Target, a GGDEF domain-containing protein from Methylobacter tundripaludum: MTLLLRPLFIEALQHLSQSGTSENTLIYMKINHALQVASLLGGSIVEQQLFNAVQSLICSKVKHLTGLMISRLSNNGFGIIANLSIEDSVDVAEGLANLLDQQTITIGDHSFYPKLIIGDNNENL

Starting binder, a nanobody: EVQLVESGGGLVQTGDSLRLSCAASGSGFPVNRAAWFRQAPGKQRELVARVGVLGDTDYADFAKVRFTISRDTAKQTVYLQMSSLRPEDTAVYYCAVEHRGRWYWGQGTQVTVSS

The two are predicted to dock like this:
């Protein structure tokens, strides 16, 4: 699953915020310090591979959501838009955080324990 | 207006399996939270199983081993796979969908399990 480029994601966010016809919610989540550890242990290549592994897990878990758009909005952050009520978006954010809780991702000889945290409040668009 | 249509009920024997289906139509929202309930004669309606927005499931104690809830988001359809049916499973089974704190209900499908 390919992430939407940041400018296109922002354009989509702006267009959806104008609508009153469907319920869309923005979720913002960040990867913890595991990316910094990956960079220190194996450089930018291992850091990128760890990010890609986390991205793959997130995308697999949310791929069924209606109206899904997902983008990398910062070095360690994901933006997710989907057709969700605010109540549902909280469950999505908590479920994604739980997906990575206690999980180990192995890249070559390195093992990492990334966690997802809510970066900002989820927004109803 | 949301319409939920259950199917797959009927008369079966103890030990049989049965799959219930619930097709949702006419909603302005995707089926993100769904459940099956049942009501036997003279009893209150009770939860059988529910499925949440990320596919997380929860089951009543009597259903944990024998029943499986699932959902096909593309078809807006919810399923209940029932196995090892017993006479005490005899009830009207209702599909329900929840959106923003409001429940929408189907008309129910009768399941009768004979000895």
């Amino acid at each position: 699953m390919t992430l939407l480029l940041r400018p296109l994601f922002i354009e989509a966010l702006q267009h959806l915020s104008q609508s009153g016809t469907s319920e869309n919610t923005l979720i913002y989540m960040k990867i913890n310090h595991a990316l910094q550890v990956a960079s220190l242990l194996g450089g930018s290549i291992v850091e990128q591979q760890l990010f890609n592994a986390v991205q793959s897990l997130i995308c697999s878990k949310v791929k069924h959501l209606t109206g899904l758009m997902i983008s990398r909005l910062s070095n360690n952050g994901f933006g997710i838009i989907a057709n969700l009520s605010i109540e549902d978006s909280v469950d999505v954010a908590e479920g994604l955080a739980n997906l990575l809780d206690q999980q180990t991702i192995t890249i070559g000889d390195h093992s990492f324990y990334p966690k997802l945290i809510i970066g900002d409040n989820n927004e109803n668009l | 207006e949301v319409q939920l249509v259950e199917s797959g009920g009927g008369l079966v024997q103890t030990g049989d399996s049965l799959r219930l289906s619930c097709a949702a139509s006419g909603s302005g929202f995707p089926v993100n939270r769904a459940a099956w309930f049942r009501q036997a004669p003279g009893k209150q309606r009770e939860l059988v199983a529910r499925v949440g927005v990320l596919g997380d499931t929860d089951y009543a104690d009597f259903a944990k081993v024998r029943f499986t809830i699932s959902r096909d988001t593309a078809k807006q359809t919810v399923y209940l796979q029932m196995s090892s049916l017993r006479p005490e499973d005899t009830a009207v089974y209702y599909c329900a969908v929840e959106h923003r704190g409001r429940w929408y209900w189907g008309q129910g499908t009768q399941v009768t399990v004979s000895s």

The target site combines helical residues, including acidic Glu87, Asp88 and Asp91 and nonpolar Val92 and Leu96, with strand residue Asn83 and loop residues Glu23, His64 to Thr66, Leu84 and Ser85. Numbering runs sequentially along each chain, without an antibody scheme. Every structure here, and every gain, loss or tie, is a computed estimate rather than a measurement. Each variant changes the binder and is compared with the working design, the best so far.

## Variant 1

Q: What comes of changing Phe29 to Asn in CDR1?

A: The change is predicted to be deleterious. Phe29 has no steady contact, whereas Asn29 hydrogen-bonds to target Thr66. However, binder Pro30 leaves target Thr66 and Asn83, and binder His99 loses its hydrogen bond to target Glu23. These losses may outweigh the gain.

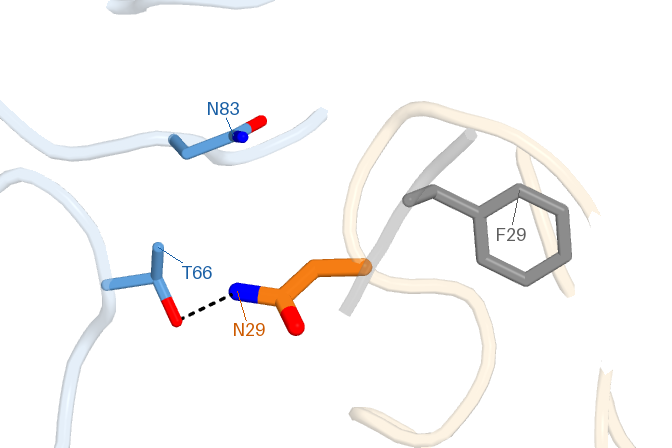
Phe29 to Asn near target Thr66 and Asn83, with the old side chain gray, the new one orange and target residues blue. These views use one predicted model apiece and draw its polar contacts as dashes; only those that persist from model to model count as bonds in the text.

## Variant 2

Q: What about Phe29 to Val and Pro30 to Arg in CDR1, with His99 to Asp in CDR3?

A: This is expected to be a far weaker binder, and it cannot be placed reliably. Pro30 no longer supplies a ring against target Thr66 and Asn83, and Asp99 might repel target Glu23, but no single change can be blamed.

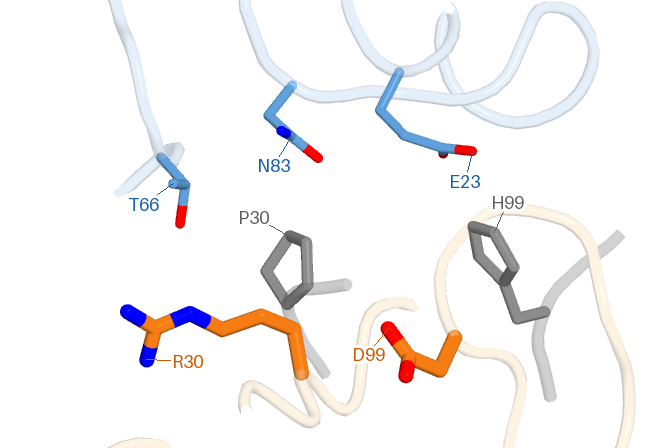
Pro30 to Arg and His99 to Asp, with target Glu23, Thr66 and Asn83.

## Variant 3

Q: Does changing Arg33 to Lys in CDR1 matter?

A: It is predicted to be beneficial, and Lys33 enters the working design. Both positive side chains form salt bridges with target Asp88 and Asp91, while binder Glu98 now lies near the like-charged target Asp88. The contacts do not explain the gain.

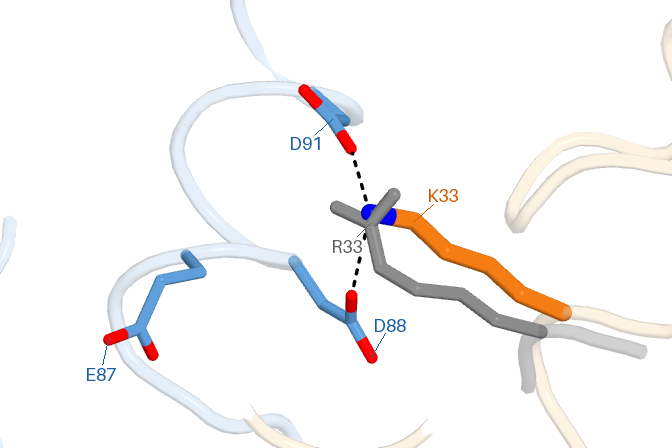
Arg33 to Lys beside target Glu87, Asp88 and Asp91.

## Variant 4

Q: Suppose we change Lys33 to Gly, Gly55 to Leu in CDR2, and Arg100 to Met in CDR3?

A: The set is predicted to be strongly deleterious, leaving no dependable pose. Gly55 has no steady contact to lose, but Lys33 pairs with target Asp88 and Asp91, and Arg100 with target Glu23. Removing both charges plausibly hurts on this acidic surface.

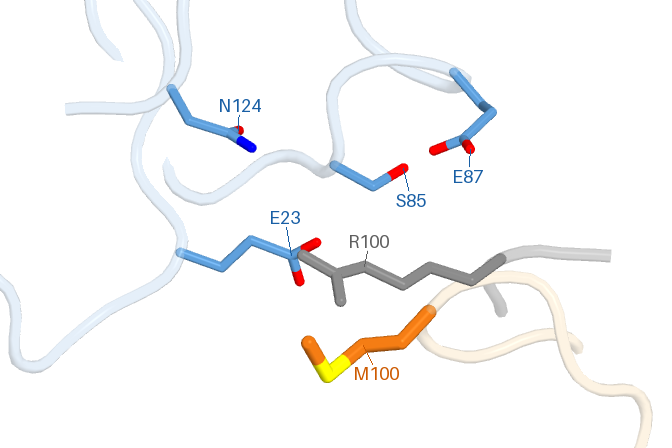
Arg100 to Met laid onto the earlier design's pose, near target Glu23, Ser85 and Glu87.

## Variant 5

Q: How do Asn32 to Tyr, Val53 to Ile and Gly101 to Arg fare, one in each CDR?

A: The result is expected to be a stronger binder, and all three carry forward. Asn32 hydrogen-bonds to target Asp88; Tyr32 instead rests against target His64, Leu65 and Leu84 and hydrogen-bonds to the backbone of Thr66 and Asn83. Its ring and hydroxyl seem suited to this mixed patch.

Ile53 keeps valine's backbone hydrogen bond to target His64 and its contact with Asp91 and Val92, adding Asp88. Arg101 reaches target Glu87, which glycine does not, and binder Glu98 is no longer close to target Asp88. The credit cannot be divided among the changes.

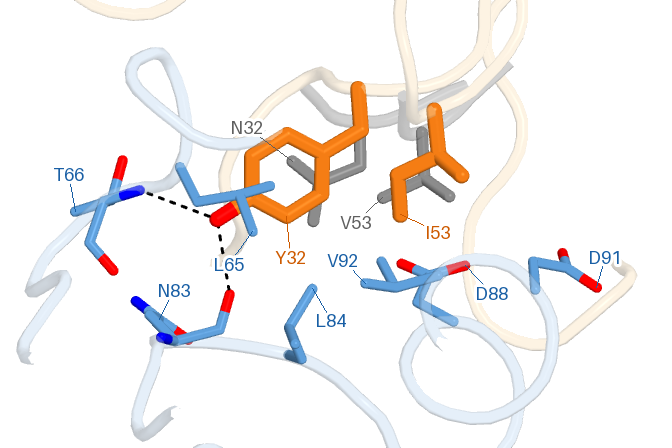
Val53 to Ile and Asn32 to Tyr among target Leu65, Thr66, Asn83, Leu84, Asp88, Asp91 and Val92.

## Variant 6

Q: What follows from Lys33 to Tyr, Arg100 to Gly and Arg101 to Pro?

A: We get what is expected to be a much weaker binder, with no trustworthy placement. The positive side chains meeting target Glu23, Glu87, Asp88 and Asp91 all disappear, probably spoiling the charge match.

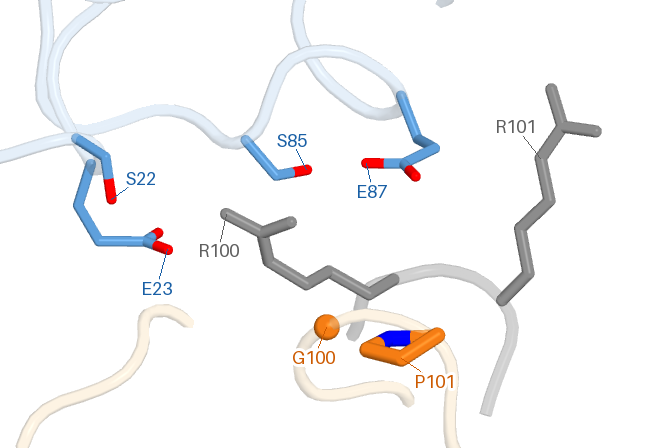
Arg100 to Gly and Arg101 to Pro laid onto the earlier design's pose, near target Glu23, Ser85 and Glu87.

## Variant 7

Q: And Tyr32 to Val, Leu54 to Ile in CDR2, and Arg100 to Gln?

A: Together they are predicted to be highly deleterious. Ile54 keeps leucine's contacts with target Lys61, Val92, Gly95 and Leu96. But Val32 lacks tyrosine's reach and hydrogen bonds, only grazing target His64, and Gln100 loses target Glu23 and Glu87. The binder shifts, and a new salt bridge from its Arg101 to target Glu87 evidently cannot compensate.

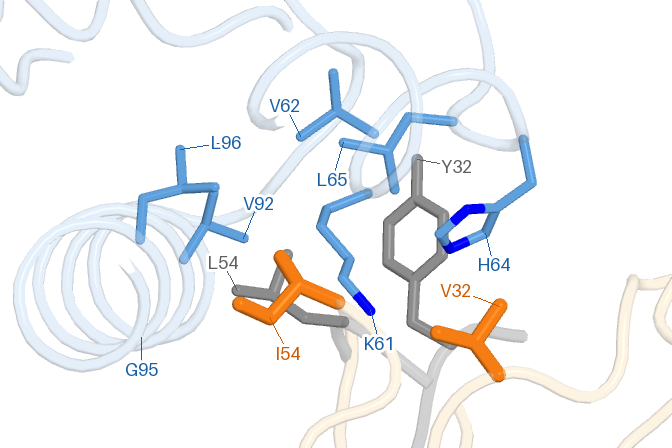
Leu54 to Ile and Tyr32 to Val, with target Lys61, His64, Leu65, Val92, Gly95 and Leu96.

## Variant 8

Q: What does Gly28 to Pro do in CDR1?

A: It is predicted to be neutral and is not kept. Proline restricts the backbone, but neither residue steadily touches the target.

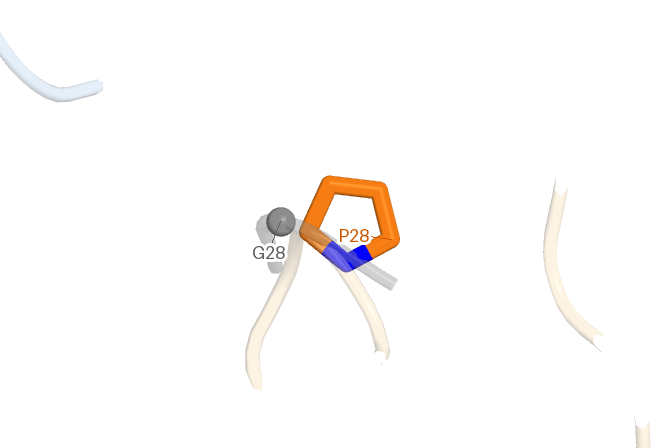
Gly28 to Pro, with no target residue close enough to draw.

## Variant 9

Q: Where do Leu54 to Met, His99 to Ser and Arg101 to Asn lead?

A: This variant is expected to be a weaker binder. Met54 keeps leucine's partners, Ser99 loses histidine's faint contacts, and Asn101 only brushes target Glu87, where arginine rests. Binder Phe29 gains contact with target Glu23, Leu84 and Ser85, but binder Tyr32 leaves target His64 and Ile53 leaves Asp91. The cause may be spread across these losses.

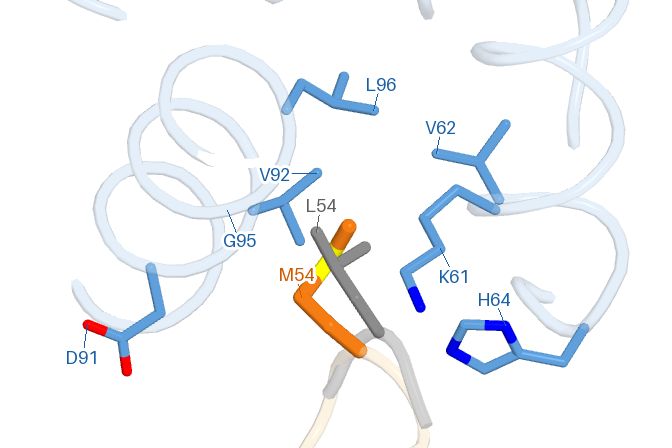
Leu54 to Met near target Lys61, Val92, Gly95 and Leu96.

## Variant 10

Q: What if we combine Tyr32 to Ala, Ile53 to Val and Arg101 to Tyr?

A: The combination is predicted to be severely deleterious, and its pose is uncertain. Alanine cannot replace tyrosine's packing or side-chain hydrogen bonds, valine trims the bulk near target Val92, and Tyr101 offers target Glu87 no charge. Each could contribute.

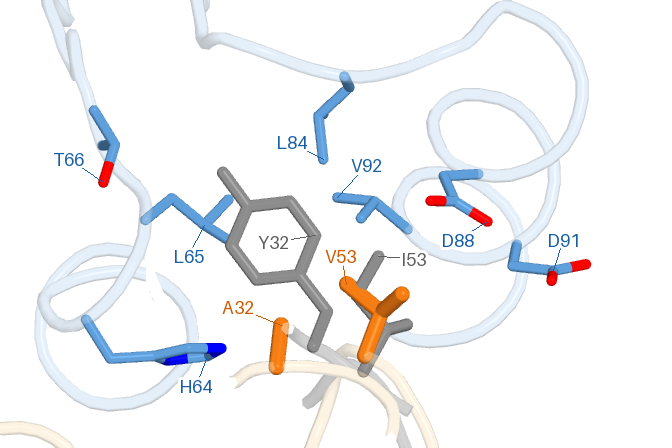
Ile53 to Val and Tyr32 to Ala, with target His64, Leu65, Leu84, Asp88 and Val92.

## Variant 11

Q: How does Arg100 to Lys compare?

A: The swap is predicted to be neutral, so Arg100 stays. Lysine preserves the salt bridge to target Glu23 and leans on Ser85 instead of Glu87, suggesting that either positive side chain serves.

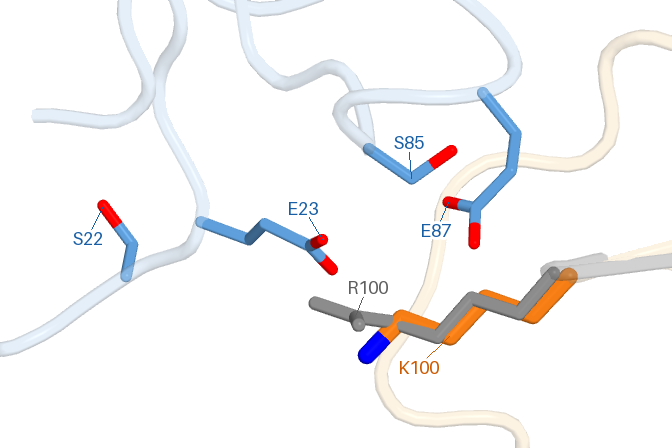
Arg100 to Lys near target Glu23, Ser85 and Glu87.

## Variant 12

Q: What happens when Gly28 to Pro accompanies Lys33 to Val?

A: The pair gives what is expected to be a far weaker binder. Pro28 again makes no steady contact, and Val33 forfeits the salt bridges to target Asp88 and Asp91. The pose moves, and binder Val31 and His99 now meet target Asp88. Since Pro28 alone is predicted to be neutral, losing the lysine is the likely cause.

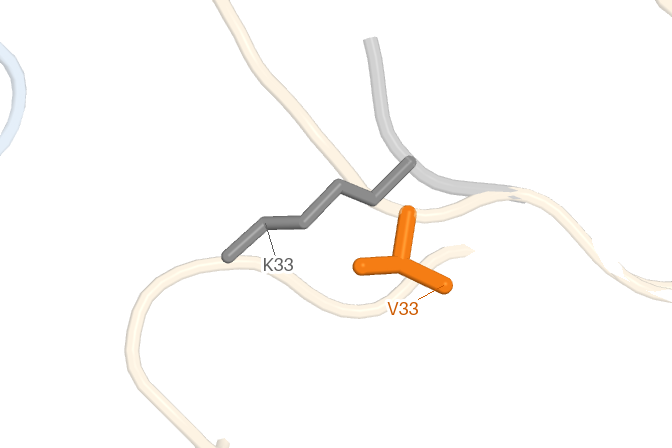
Lys33 to Val with the old binder laid onto the new pose and no target residue close enough to draw.

## Variant 13

Q: What of Tyr32 to Asp, Leu54 to Ser and Arg101 to Ser?

A: These are predicted to be strongly deleterious, and no credible pose emerges. Small polar groups replace the side chains covering target Leu65, Leu84, Val92 and Leu96, and the binder becomes more negative against an acidic site. Either effect could matter.

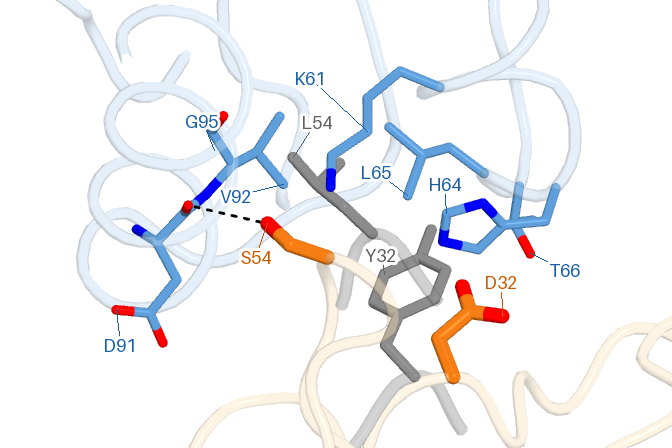
Leu54 to Ser and Tyr32 to Asp, with target Lys61, His64, Leu65, Thr66 and Val92.

## Variant 14

Q: Does Ile53 to Met make a difference?

A: The variant is expected to be a weaker binder. Methionine retains the backbone bond to target His64 and the contacts with Asp88, Asp91 and Val92. The contacts leave the drop unexplained, though a less flexible, branched side chain may fit better.

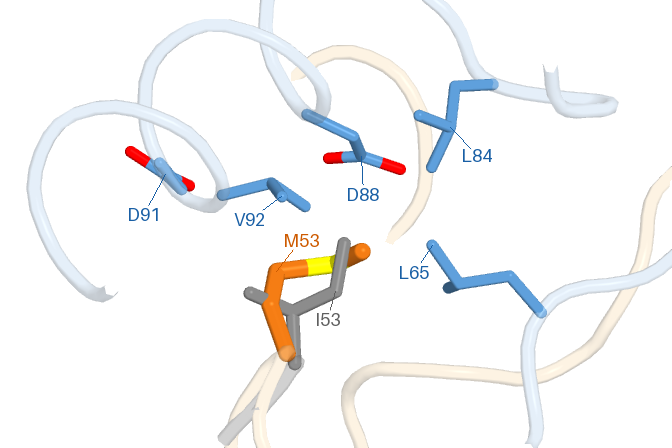
Ile53 to Met beside target Asp88, Asp91 and Val92.

## Variant 15

Q: How about Ile53 to His with Arg101 to Lys?

A: A heavily deleterious effect is predicted. His53 still touches target Asp88 and Val92 but loses Asp91 and the backbone bond to His64. Lys101 moves from target Glu87 to a salt bridge with Asp91, while binder Lys33 loses its bridges to target Asp88 and Asp91. New bonds from binder Arg100 to target Glu87 and Asp88 apparently cannot make up for this.

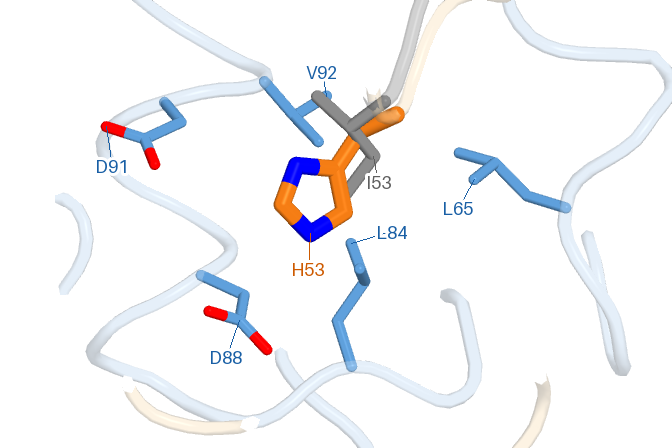
Ile53 to His near target Leu65, Asp88, Asp91 and Val92.

## Variant 16

Q: What do Gly28 to Pro and Phe29 to Asn do together?

A: The pair is predicted to be beneficial and joins the working design. Neither old residue has a steady contact. Now Pro28 nestles against target Glu23, Asn83, Leu84 and Ser85, while Asn29 hydrogen-bonds to target Thr66 and, through the backbone, to Asn83. Binder Thr73 gains a hydrogen bond to the backbone of target His64, and binder Arg100 and Arg101 form new bonds with target Glu87.

Alone, Pro28 is predicted to be neutral and Asn29 deleterious, the latter in the starting design. They may cooperate to reshape the loop, though the changes kept since then could also help Asn29.

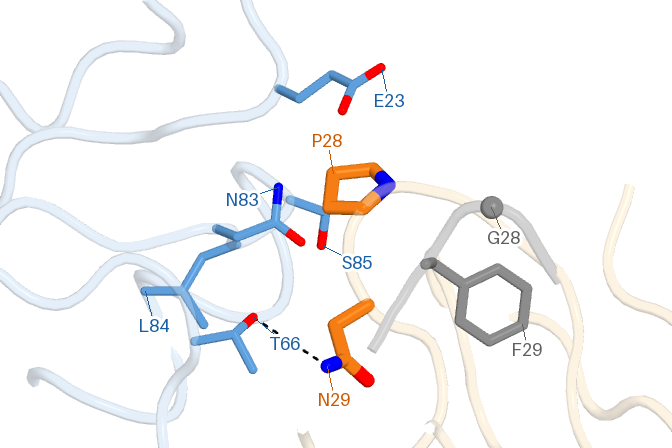
Phe29 to Asn and Gly28 to Pro, with target Glu23, Thr66, Asn83, Leu84 and Ser85.

## Variant 17

Q: What results from Asn29 to Gln, Tyr32 to Val and Leu54 to Val?

A: This is expected to be a much weaker binder. Gln29 loses asparagine's hydrogen bonds, Val32 only skims target His64, and Val54 trades target Lys61 for Leu99. The pose shifts, and binder framework residues Arg71 and Thr73 lose their hydrogen bonds to target His64. The individual effects cannot be separated.

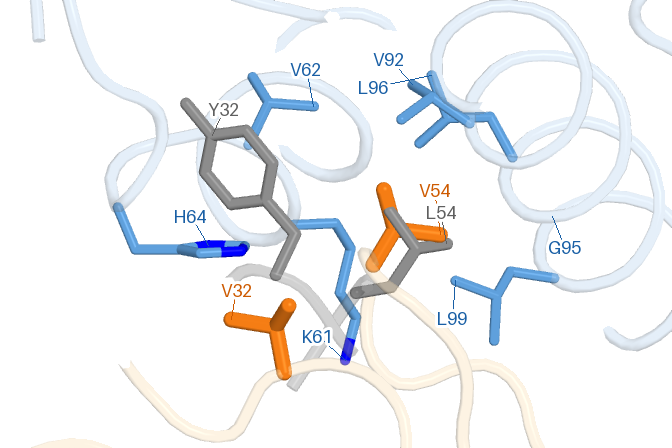
Leu54 to Val and Tyr32 to Val, with target Lys61, His64, Val92, Gly95, Leu96 and Leu99.

## What the target favors

The best design is variant 16, carrying Pro28, Asn29, Tyr32, Lys33, Ile53 and Arg101. It is expected to be a far stronger binder than the start, with a confidently modelled interface.

Its sequence: EVQLVESGGGLVQTGDSLRLSCAASGSPNPVYKAAWFRQAPGKQRELVARVGILGDTDYADFAKVRFTISRDTAKQTVYLQMSSLRPEDTAVYYCAVEHRRRWYWGQGTQVTVSS

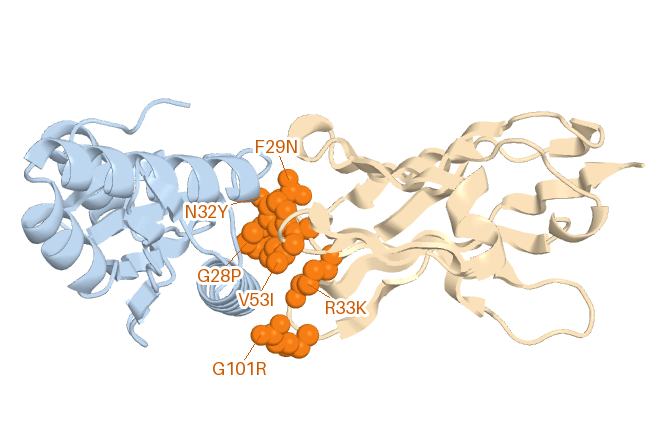
The final complex, with the target pale blue, the binder pale orange and side chains that differ from the start as orange spheres.

The predictions favor positive charge facing the target's acidic residues: binder Lys33 for Asp88 and Asp91, and arginines at 100 and 101 around Glu87 and Asp91. They favor tyrosine at binder position 32, combining packing with hydrogen bonds, and Pro28 paired with Asn29 near target Thr66 and Asn83. Nonpolar binder Ile53 and Leu54 cover the patch around target Val92, with isoleucine preferred to methionine at 53; position 54 is never tested alone.

The predictions argue against removing those positive charges, shrinking Tyr32 or placing polar side chains at 53 and 54, although this evidence comes from combined changes. They also caution against accepting a new hydrogen bond or salt bridge without checking which contacts it displaces.